Target, a chemotaxis phosphatase CheX-like domain-containing protein from Pseudomonadota: MSDLNETEIKVFIDAVTNYFNQLTQETAQVRGAFLDDNSGTVPVYDYSGQISISGQFRGTITVSAPRAMIRHLLLALNESDQSDANLRDTVGELANTLAGNARKHFGGDMEISVPKTAAGAISNSGSRKRPYVIMVSWKTYSASLVVDIERLD

Starting design, an 87-residue minibinder: SLADMTQEEREFLFKSQASAIAALASEIIDSLLKQGNRKLAELLYEDHKSQVSSQGAEFAKNGLDKETVKKIIEDFVKEVKEVLNGN

Predicted structure:
């Protein structure tokens, strides 16, 4: 088994920045990327969405974003459903899109789950000890992307 | 990092972030009020207030004086509420 390399992590960086550009014509920026040491420094915002990965890879992709960010995104998309339930579902859809882009890039041997969502943090069962944390900004908002995936050799 | 800043630098940074959020929120709120959508304008206000409050808590955790944090948040509220209530 092996950790993702820098080129493979860039797939997720490109996916999240392109997501906002494709939908809103305003690209998100990556403010930093680092390995988490499980010290509790990973920001958790209002809603989180998580996709489980299986096949030739194993792990999770987790997005966490503030309500204000997601509501603004929905307004930019002219989405009429502005309920808190739809804001939460939208974070799940973002995680799903990022996982789908990863699957497209890494090949069909990567299987992805339906998204799991929560207010706040999602339980981290089976997590690696040092996932990659990618900090994302769009407009005045910050979100986190946690890539906790390993390649099965 | 916040830990390496002076109190004056922390205050300036938080004020700058809150001011940018206030400007963005006010722009969206003003547009929504002109469309007759006061309910959504109020939701935008609450969401952005929550964001600034959360940032303020993070600054306080990292050493910015609590009374200063409170004042910056109060200034944000006053500014954006004026837009929300003035239309």
């Amino acid at each position: 088994m092996s950790d993702l390399n820098e080129t493979e992590i860039k797939v997720f960086i490109d996916a999240v920045t392109n997501y906002f550009n494709q939908l809103t014509q305003e690209t998100a920026q990556v403010r930093g990327a680092f390995l988490d040491d499980n010290s509790g420094t990973v920001p958790v915002y209002d809603y989180s969405g998580q996709i489980s990965i299986s096949g030739q890879f194993r792990g999770t992709i987790t997005v966490s974003a503030p309500r204000a960010m997601i509501r603004h995104l929905l307004l930019a998309l002219n989405e009429s459903d502005q309920s808190d339930a739809n804001l939460r579902d939208t974070v799940g859809e973002l995680a799903n899109t990022l996982a789908g882009n990863a699957r497209k890039h890494f090949g069909g041997d990567m299987e992805i789950s339906v998204p799991k969502t929560a207010a706040g943090a999602i339980s981290n069962s089976g997590s690696r000890k040092r996932p990659y944390v990618i900090m994302v900004s769009w407009k005045t908002y910050s979100a986190s992307l946690v890539v906790d995936i390993e390649r099965l050799d | 990092s916040l830990a390496d800043m002076t109190q004056e630098e922390r205050e300036f940074l938080f004020k700058s972030q809150a001011s940018a959020i206030a400007a963005l929120a006010s722009e969206i709120i003003d547009s929504l009020l002109k469309q007759g959508n006061r309910k959504l304008a109020e939701l935008l206000y609450e969401d952005h207030k929550s964001q600034v409050s959360s940032q303020g808590a993070e600054f306080a955790k990292n050493g910015l004086d609590k009374e200063t944090v409170k004042k910056i948040i109060e200034d944000f509220v006053k500014e954006v509420k004026e837009v929300l209530n003035g239309n």

The site centres on a helical stretch of the target carrying R67, A68, R71, H72 and L75. Around it lie the target's strand residue Y141 and loop residues including P66, Q82, K139 and T140. The binder meets this surface with I21, L24 and I28 from helix 1, and L40, L43, L44, D47, H48 and Q51 from helix 2.

Every structure and binding outcome here is computed, and none is measured. Each candidate is compared with the reference, the best design so far, which at first is the starting design.

Problem: Does D47Y, in binder helix 2, weaken binding?

Solution: Yes, predicted binding is far weaker. D47 lies against target R67, A68 and R71 and forms a salt bridge with R71. The tyrosine candidate has no reliable placement on the target. Losing a negative charge beside the arginines is a likely cause, and the ring's bulk may add to it.

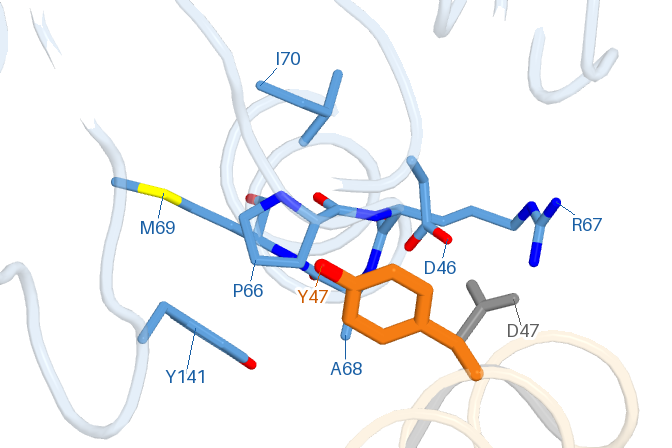
D47Y overlaid on the reference pose, with the old side chain gray, the new one orange and target residues, including R67, A68 and Y141, blue. These views use one predicted model apiece and draw its polar contacts as dashes; the description keeps to bonds found in a majority of the models.

Problem: Judge the L40A candidate: does binding to the target drop?

Solution: Yes, it is predicted to drop sharply. L40, in helix 2, rests on target L75 and Q82. With alanine, the complex cannot be modelled with confidence, perhaps because a methyl group is too short to cover that patch.

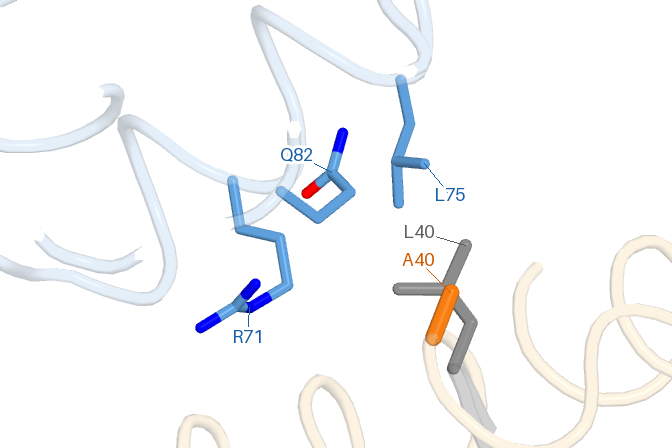
L40A beside target R71, L75 and Q82.

Problem: In which direction does H48Y push binding?

Solution: Downward, by a large computed margin. H48, in helix 2, touches target A68 and Y141 and hydrogen-bonds to Y141. Tyrosine leaves the binding mode uncertain. It can form hydrogen bonds too, but its hydroxyl lies farther out than histidine's nitrogens, so it probably cannot reproduce the geometry.

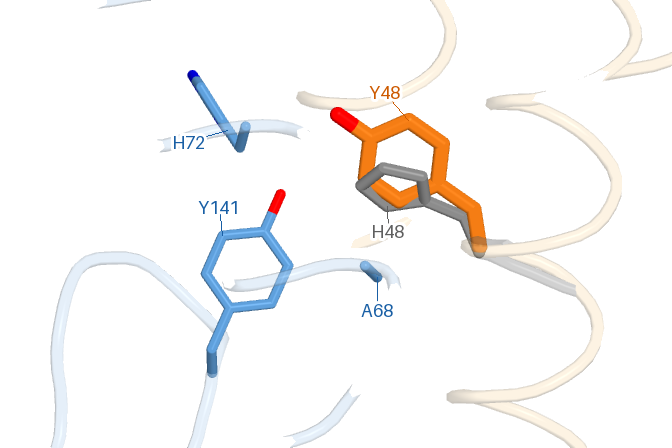
H48Y overlaid on the reference pose, near target A68, H72 and Y141.

Problem: Does H48F weaken binding?

Solution: Yes, the predicted loss is large, and no dependable complex emerges. Phenylalanine keeps a flat ring, but it is bigger than histidine and has no polar side-chain atom for the hydrogen bond to target Y141. An aromatic ring alone seems insufficient.

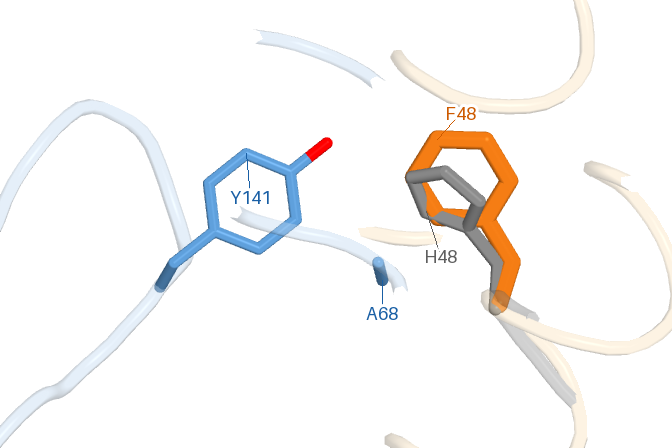
H48F placed on the reference pose, with target A68 and Y141.

Problem: Judge the L43Y candidate: does binding drop?

Solution: Yes, modelled binding drops steeply. L43, in helix 2, leans on target R71, an arginine whose hydrocarbon stem offers a surface for a leucine. The candidate's position on the target is unresolved, so it is only an inference that a long, rigid ring fits poorly here.

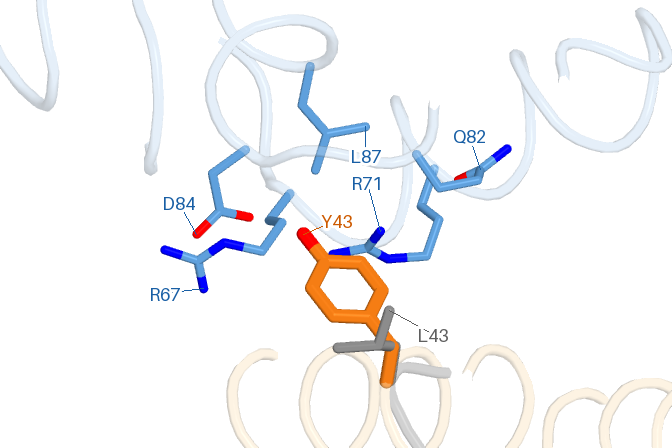
L43Y overlaid on the reference pose, among target R67, R71, Q82, D84 and L87.

Problem: In which direction does A20H push binding?

Solution: Far downward, in the prediction. A20, in helix 1, only grazes target T140, and the histidine candidate yields no trustworthy arrangement. So faint a contact does little to explain the loss, though there may be room only for a small side chain.

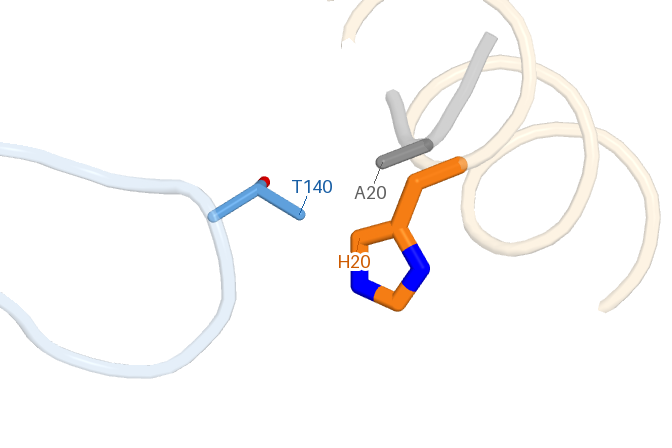
A20H next to target T140.

Problem: Does H48V weaken binding?

Solution: Yes, it is expected to weaken it greatly, and the binder's placement becomes doubtful. Valine is short, branched and nonpolar. It cannot replace the hydrogen bond to target Y141 and probably fills the space beside target A68 less well.

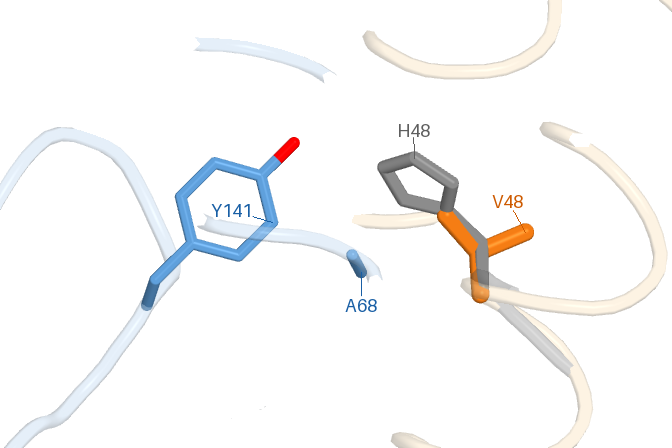
H48V set on the reference pose, facing target A68 and Y141.

Problem: Judge the L24F candidate: does binding to the target drop?

Solution: Yes, computed binding falls a long way. L24, in helix 1, nestles among target H72, K139, T140 and Y141. Phenylalanine is also hydrophobic, yet gives no convincing complex, which suggests that size and shape matter in this space.

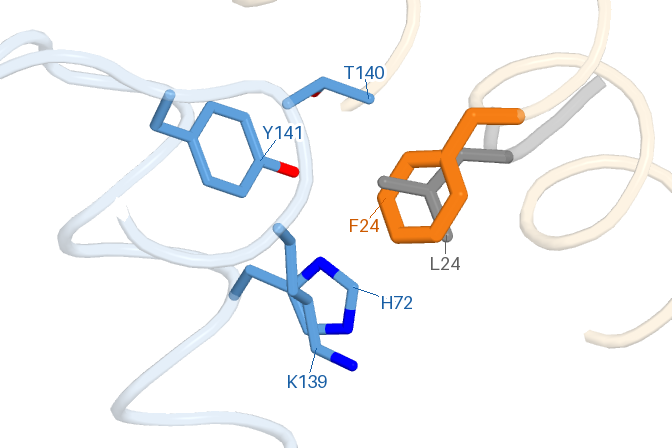
L24F among target H72, K139, T140 and Y141.

Problem: In which direction does D47L push binding?

Solution: Steeply downward, as modelled, with no secure docking position. Leucine is close to aspartate in shape but cannot form the salt bridge to target R71. Taken with D47Y, this points to the lost charge more than to added bulk.

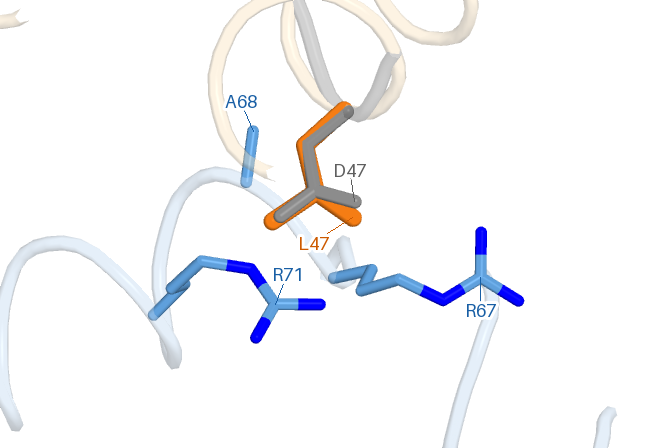
D47L overlaid on the reference pose, beside target R67, A68 and R71.

Problem: Does H48A weaken binding?

Solution: Yes, the prediction is far worse, and the bound arrangement is unclear. Alanine removes the ring that meets target A68 and Y141. Larger and smaller replacements all fare badly, so histidine's combination of fit and a well-placed hydrogen bond appears to be what counts.

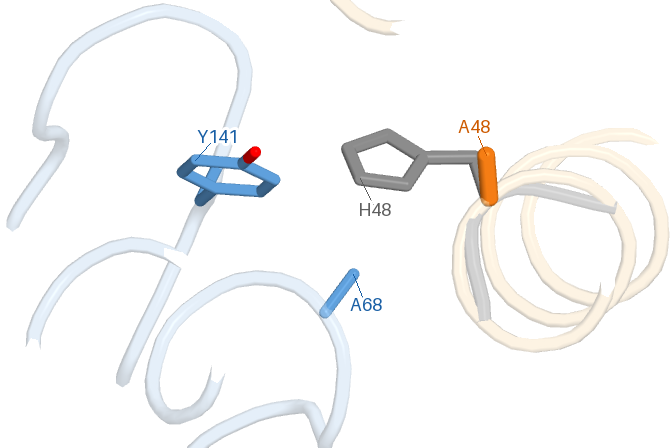
H48A placed on the reference pose, near target A68 and Y141.

Problem: Judge the I21T candidate: does binding drop?

Solution: No, predicted binding climbs, and I21T enters the reference. I21, in helix 1, presses on target T140, whereas threonine only brushes it. Binder Q51 also loses its hydrogen bond to the backbone of target T140. These contacts do not explain the gain, although a smaller, more polar residue may suit the edge of this loop.

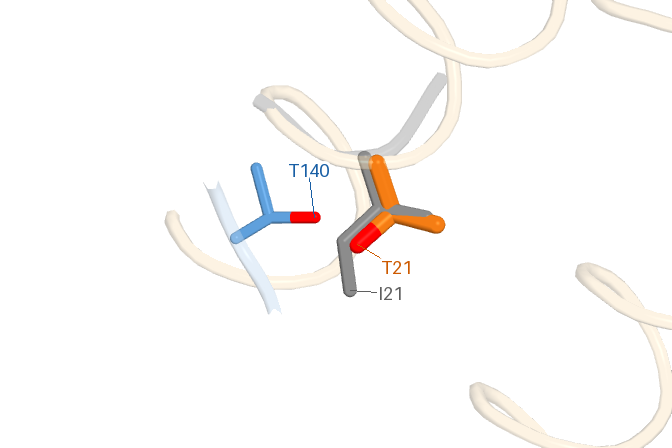
I21T beside target T140.

Problem: In which direction does L43W push binding?

Solution: Downward, to a predicted level far below the I21T reference. Tryptophan replaces the leucine lying along target R71, and the model cannot place the binder reliably. As with L43Y, a large ring seems a poor substitute for a compact aliphatic side chain.

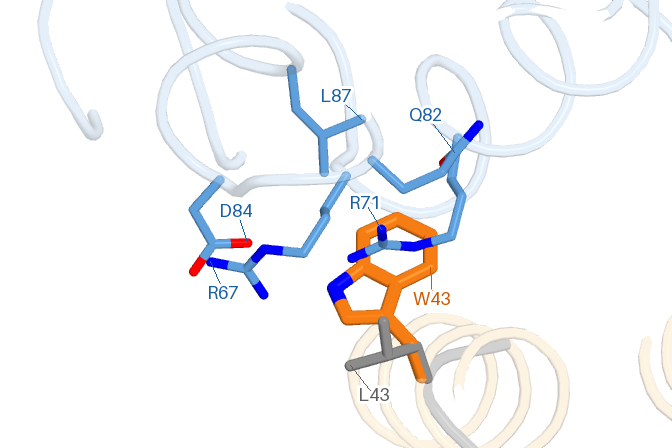
L43W set on the reference pose, among target R67, R71, Q82, D84 and L87.

Problem: Does L44M weaken binding?

Solution: No, it is predicted to strengthen it, and the reference becomes I21T+L44M. At this helix 2 position, leucine and methionine both sit against target R71 and L75, so the partners alone do not account for the difference. Methionine's flexible, unbranched chain may follow the same surface more closely.

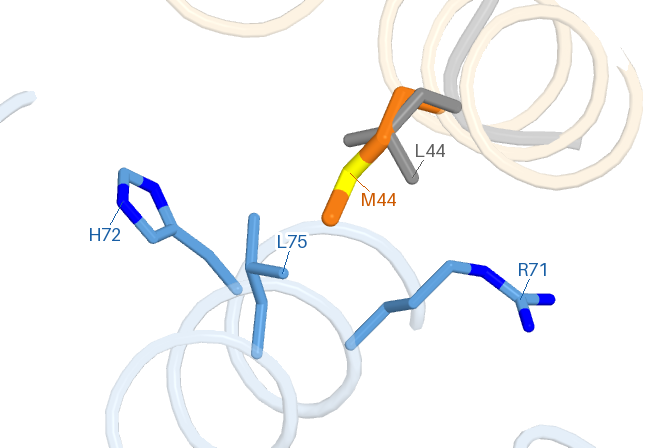
L44M with target R71, H72 and L75.

Problem: Judge the M44F candidate: does binding to the target drop?

Solution: Yes, it drops in the model, so M44 stays. Phenylalanine keeps the contacts with target R71 and L75 and also reaches target H72. An added contact need not mean a better fit, and the rigid ring may adapt less well than methionine.

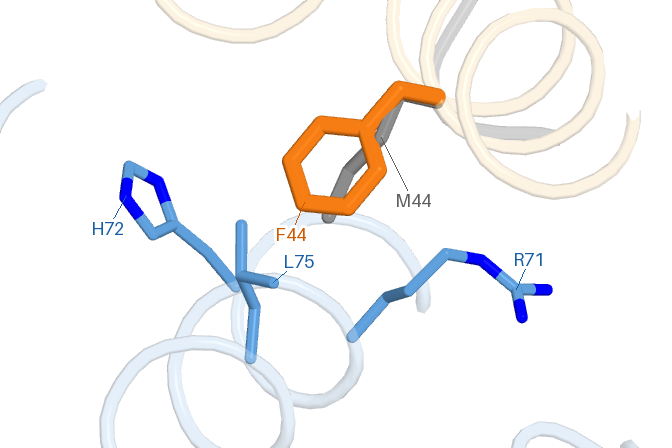
M44F facing target R71, H72 and L75.

Problem: In which direction does L40E push binding?

Solution: Downward, and the computed fall is large. In the current reference L40 rests on target Q82, while glutamate makes only glancing contact with target L75 and Q82. Together with L40A, this suggests that the position needs nonpolar bulk, which neither a methyl group nor a charged side chain supplies.

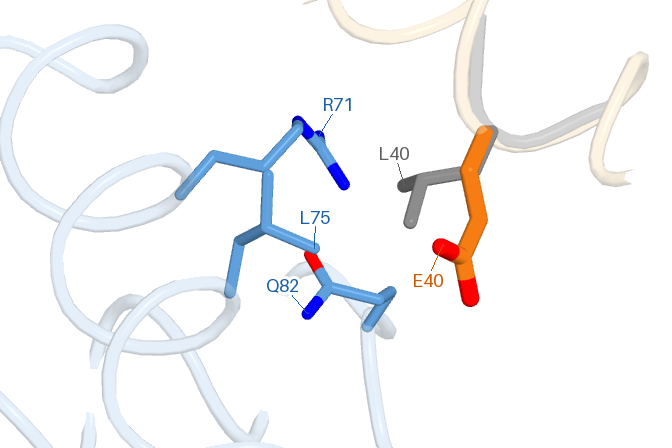
L40E near target R71, L75 and Q82.

Problem: Does D47L weaken binding when made in the I21T+L44M reference?

Solution: Yes, predicted binding is again far weaker, with no credible bound structure. In this reference D47 forms salt bridges with both target R67 and R71 and still touches target A68. The mutations carried so far do not appear to make its charge dispensable.

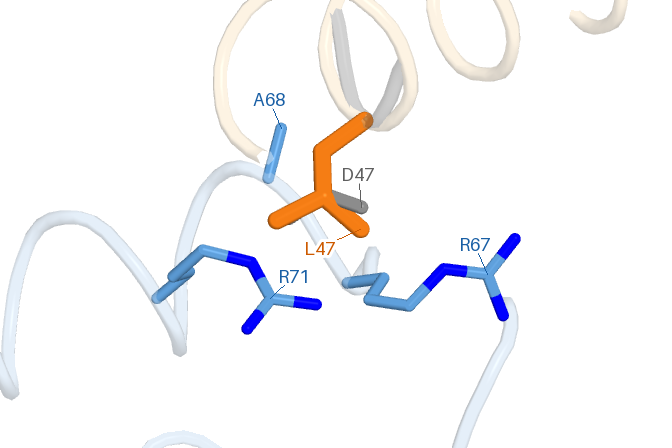
D47L overlaid on the I21T+L44M pose, with target R67, A68 and R71.

Problem: Judge the Q51M candidate: does binding drop?

Solution: No, modelled binding climbs, and Q51M is kept. Q51, in helix 2, lies against target Y141, its hydrogen bond to the target backbone having gone with I21T. Methionine holds the Y141 contact and extends to target P66 and A68. A nonpolar chain plausibly suits these largely hydrophobic neighbours better than an amide does.

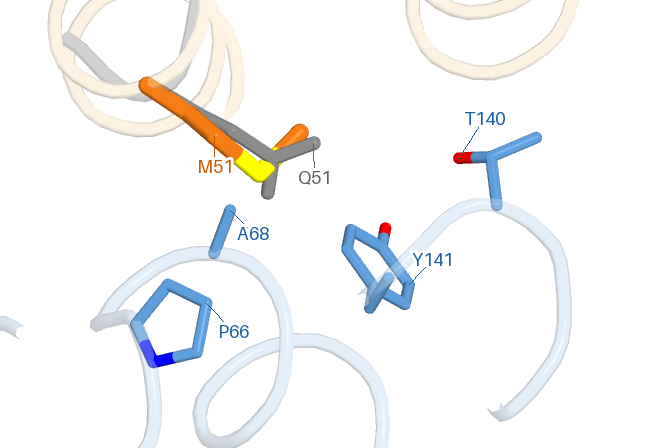
Q51M among target P66, A68, T140 and Y141.

The best design overall is I21T+L44M+Q51M, which has a confidently modelled interface and is predicted to bind far better than the start: SLADMTQEEREFLFKSQASATAALASEIIDSLLKQGNRKLAELMYEDHKSMVSSQGAEFAKNGLDKETVKKIIEDFVKEVKEVLNGN

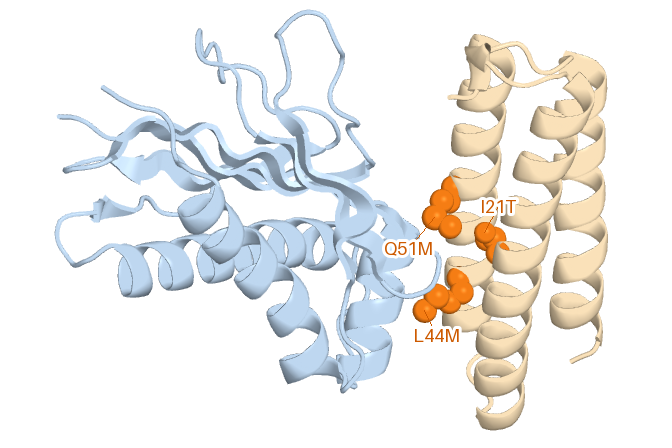
The whole final complex, with the target pale blue, the binder pale orange and the side chains of I21T+L44M+Q51M as orange spheres.

The predictions favor a binder with specific polar anchors in helix 2. Position 47 wants a negative charge, supplied by aspartate, for target R67 and R71. Position 48 wants histidine, which fits against target A68 and hydrogen-bonds to target Y141.

Around these anchors, they favor medium-sized nonpolar side chains. Leucine suits binder position 24 against target H72, T140 and Y141, position 40 against target R71 and Q82, and position 43 along target R71. Methionine is preferred at binder position 44, over target R71 and L75, and at 51, over target P66, A68 and Y141. Binder I28 and L32 complete the final interface on target H72 and L75 respectively, though neither is varied. Near target T140, the binder does better with alanine at 20 and threonine at 21 than with the larger alternatives compared.

The changes to avoid in the binder, by these predictions, are removing the charge at 47, replacing H48, shortening L40 to alanine or making it acidic, and placing aromatic rings at 20, 24, 43 or 44.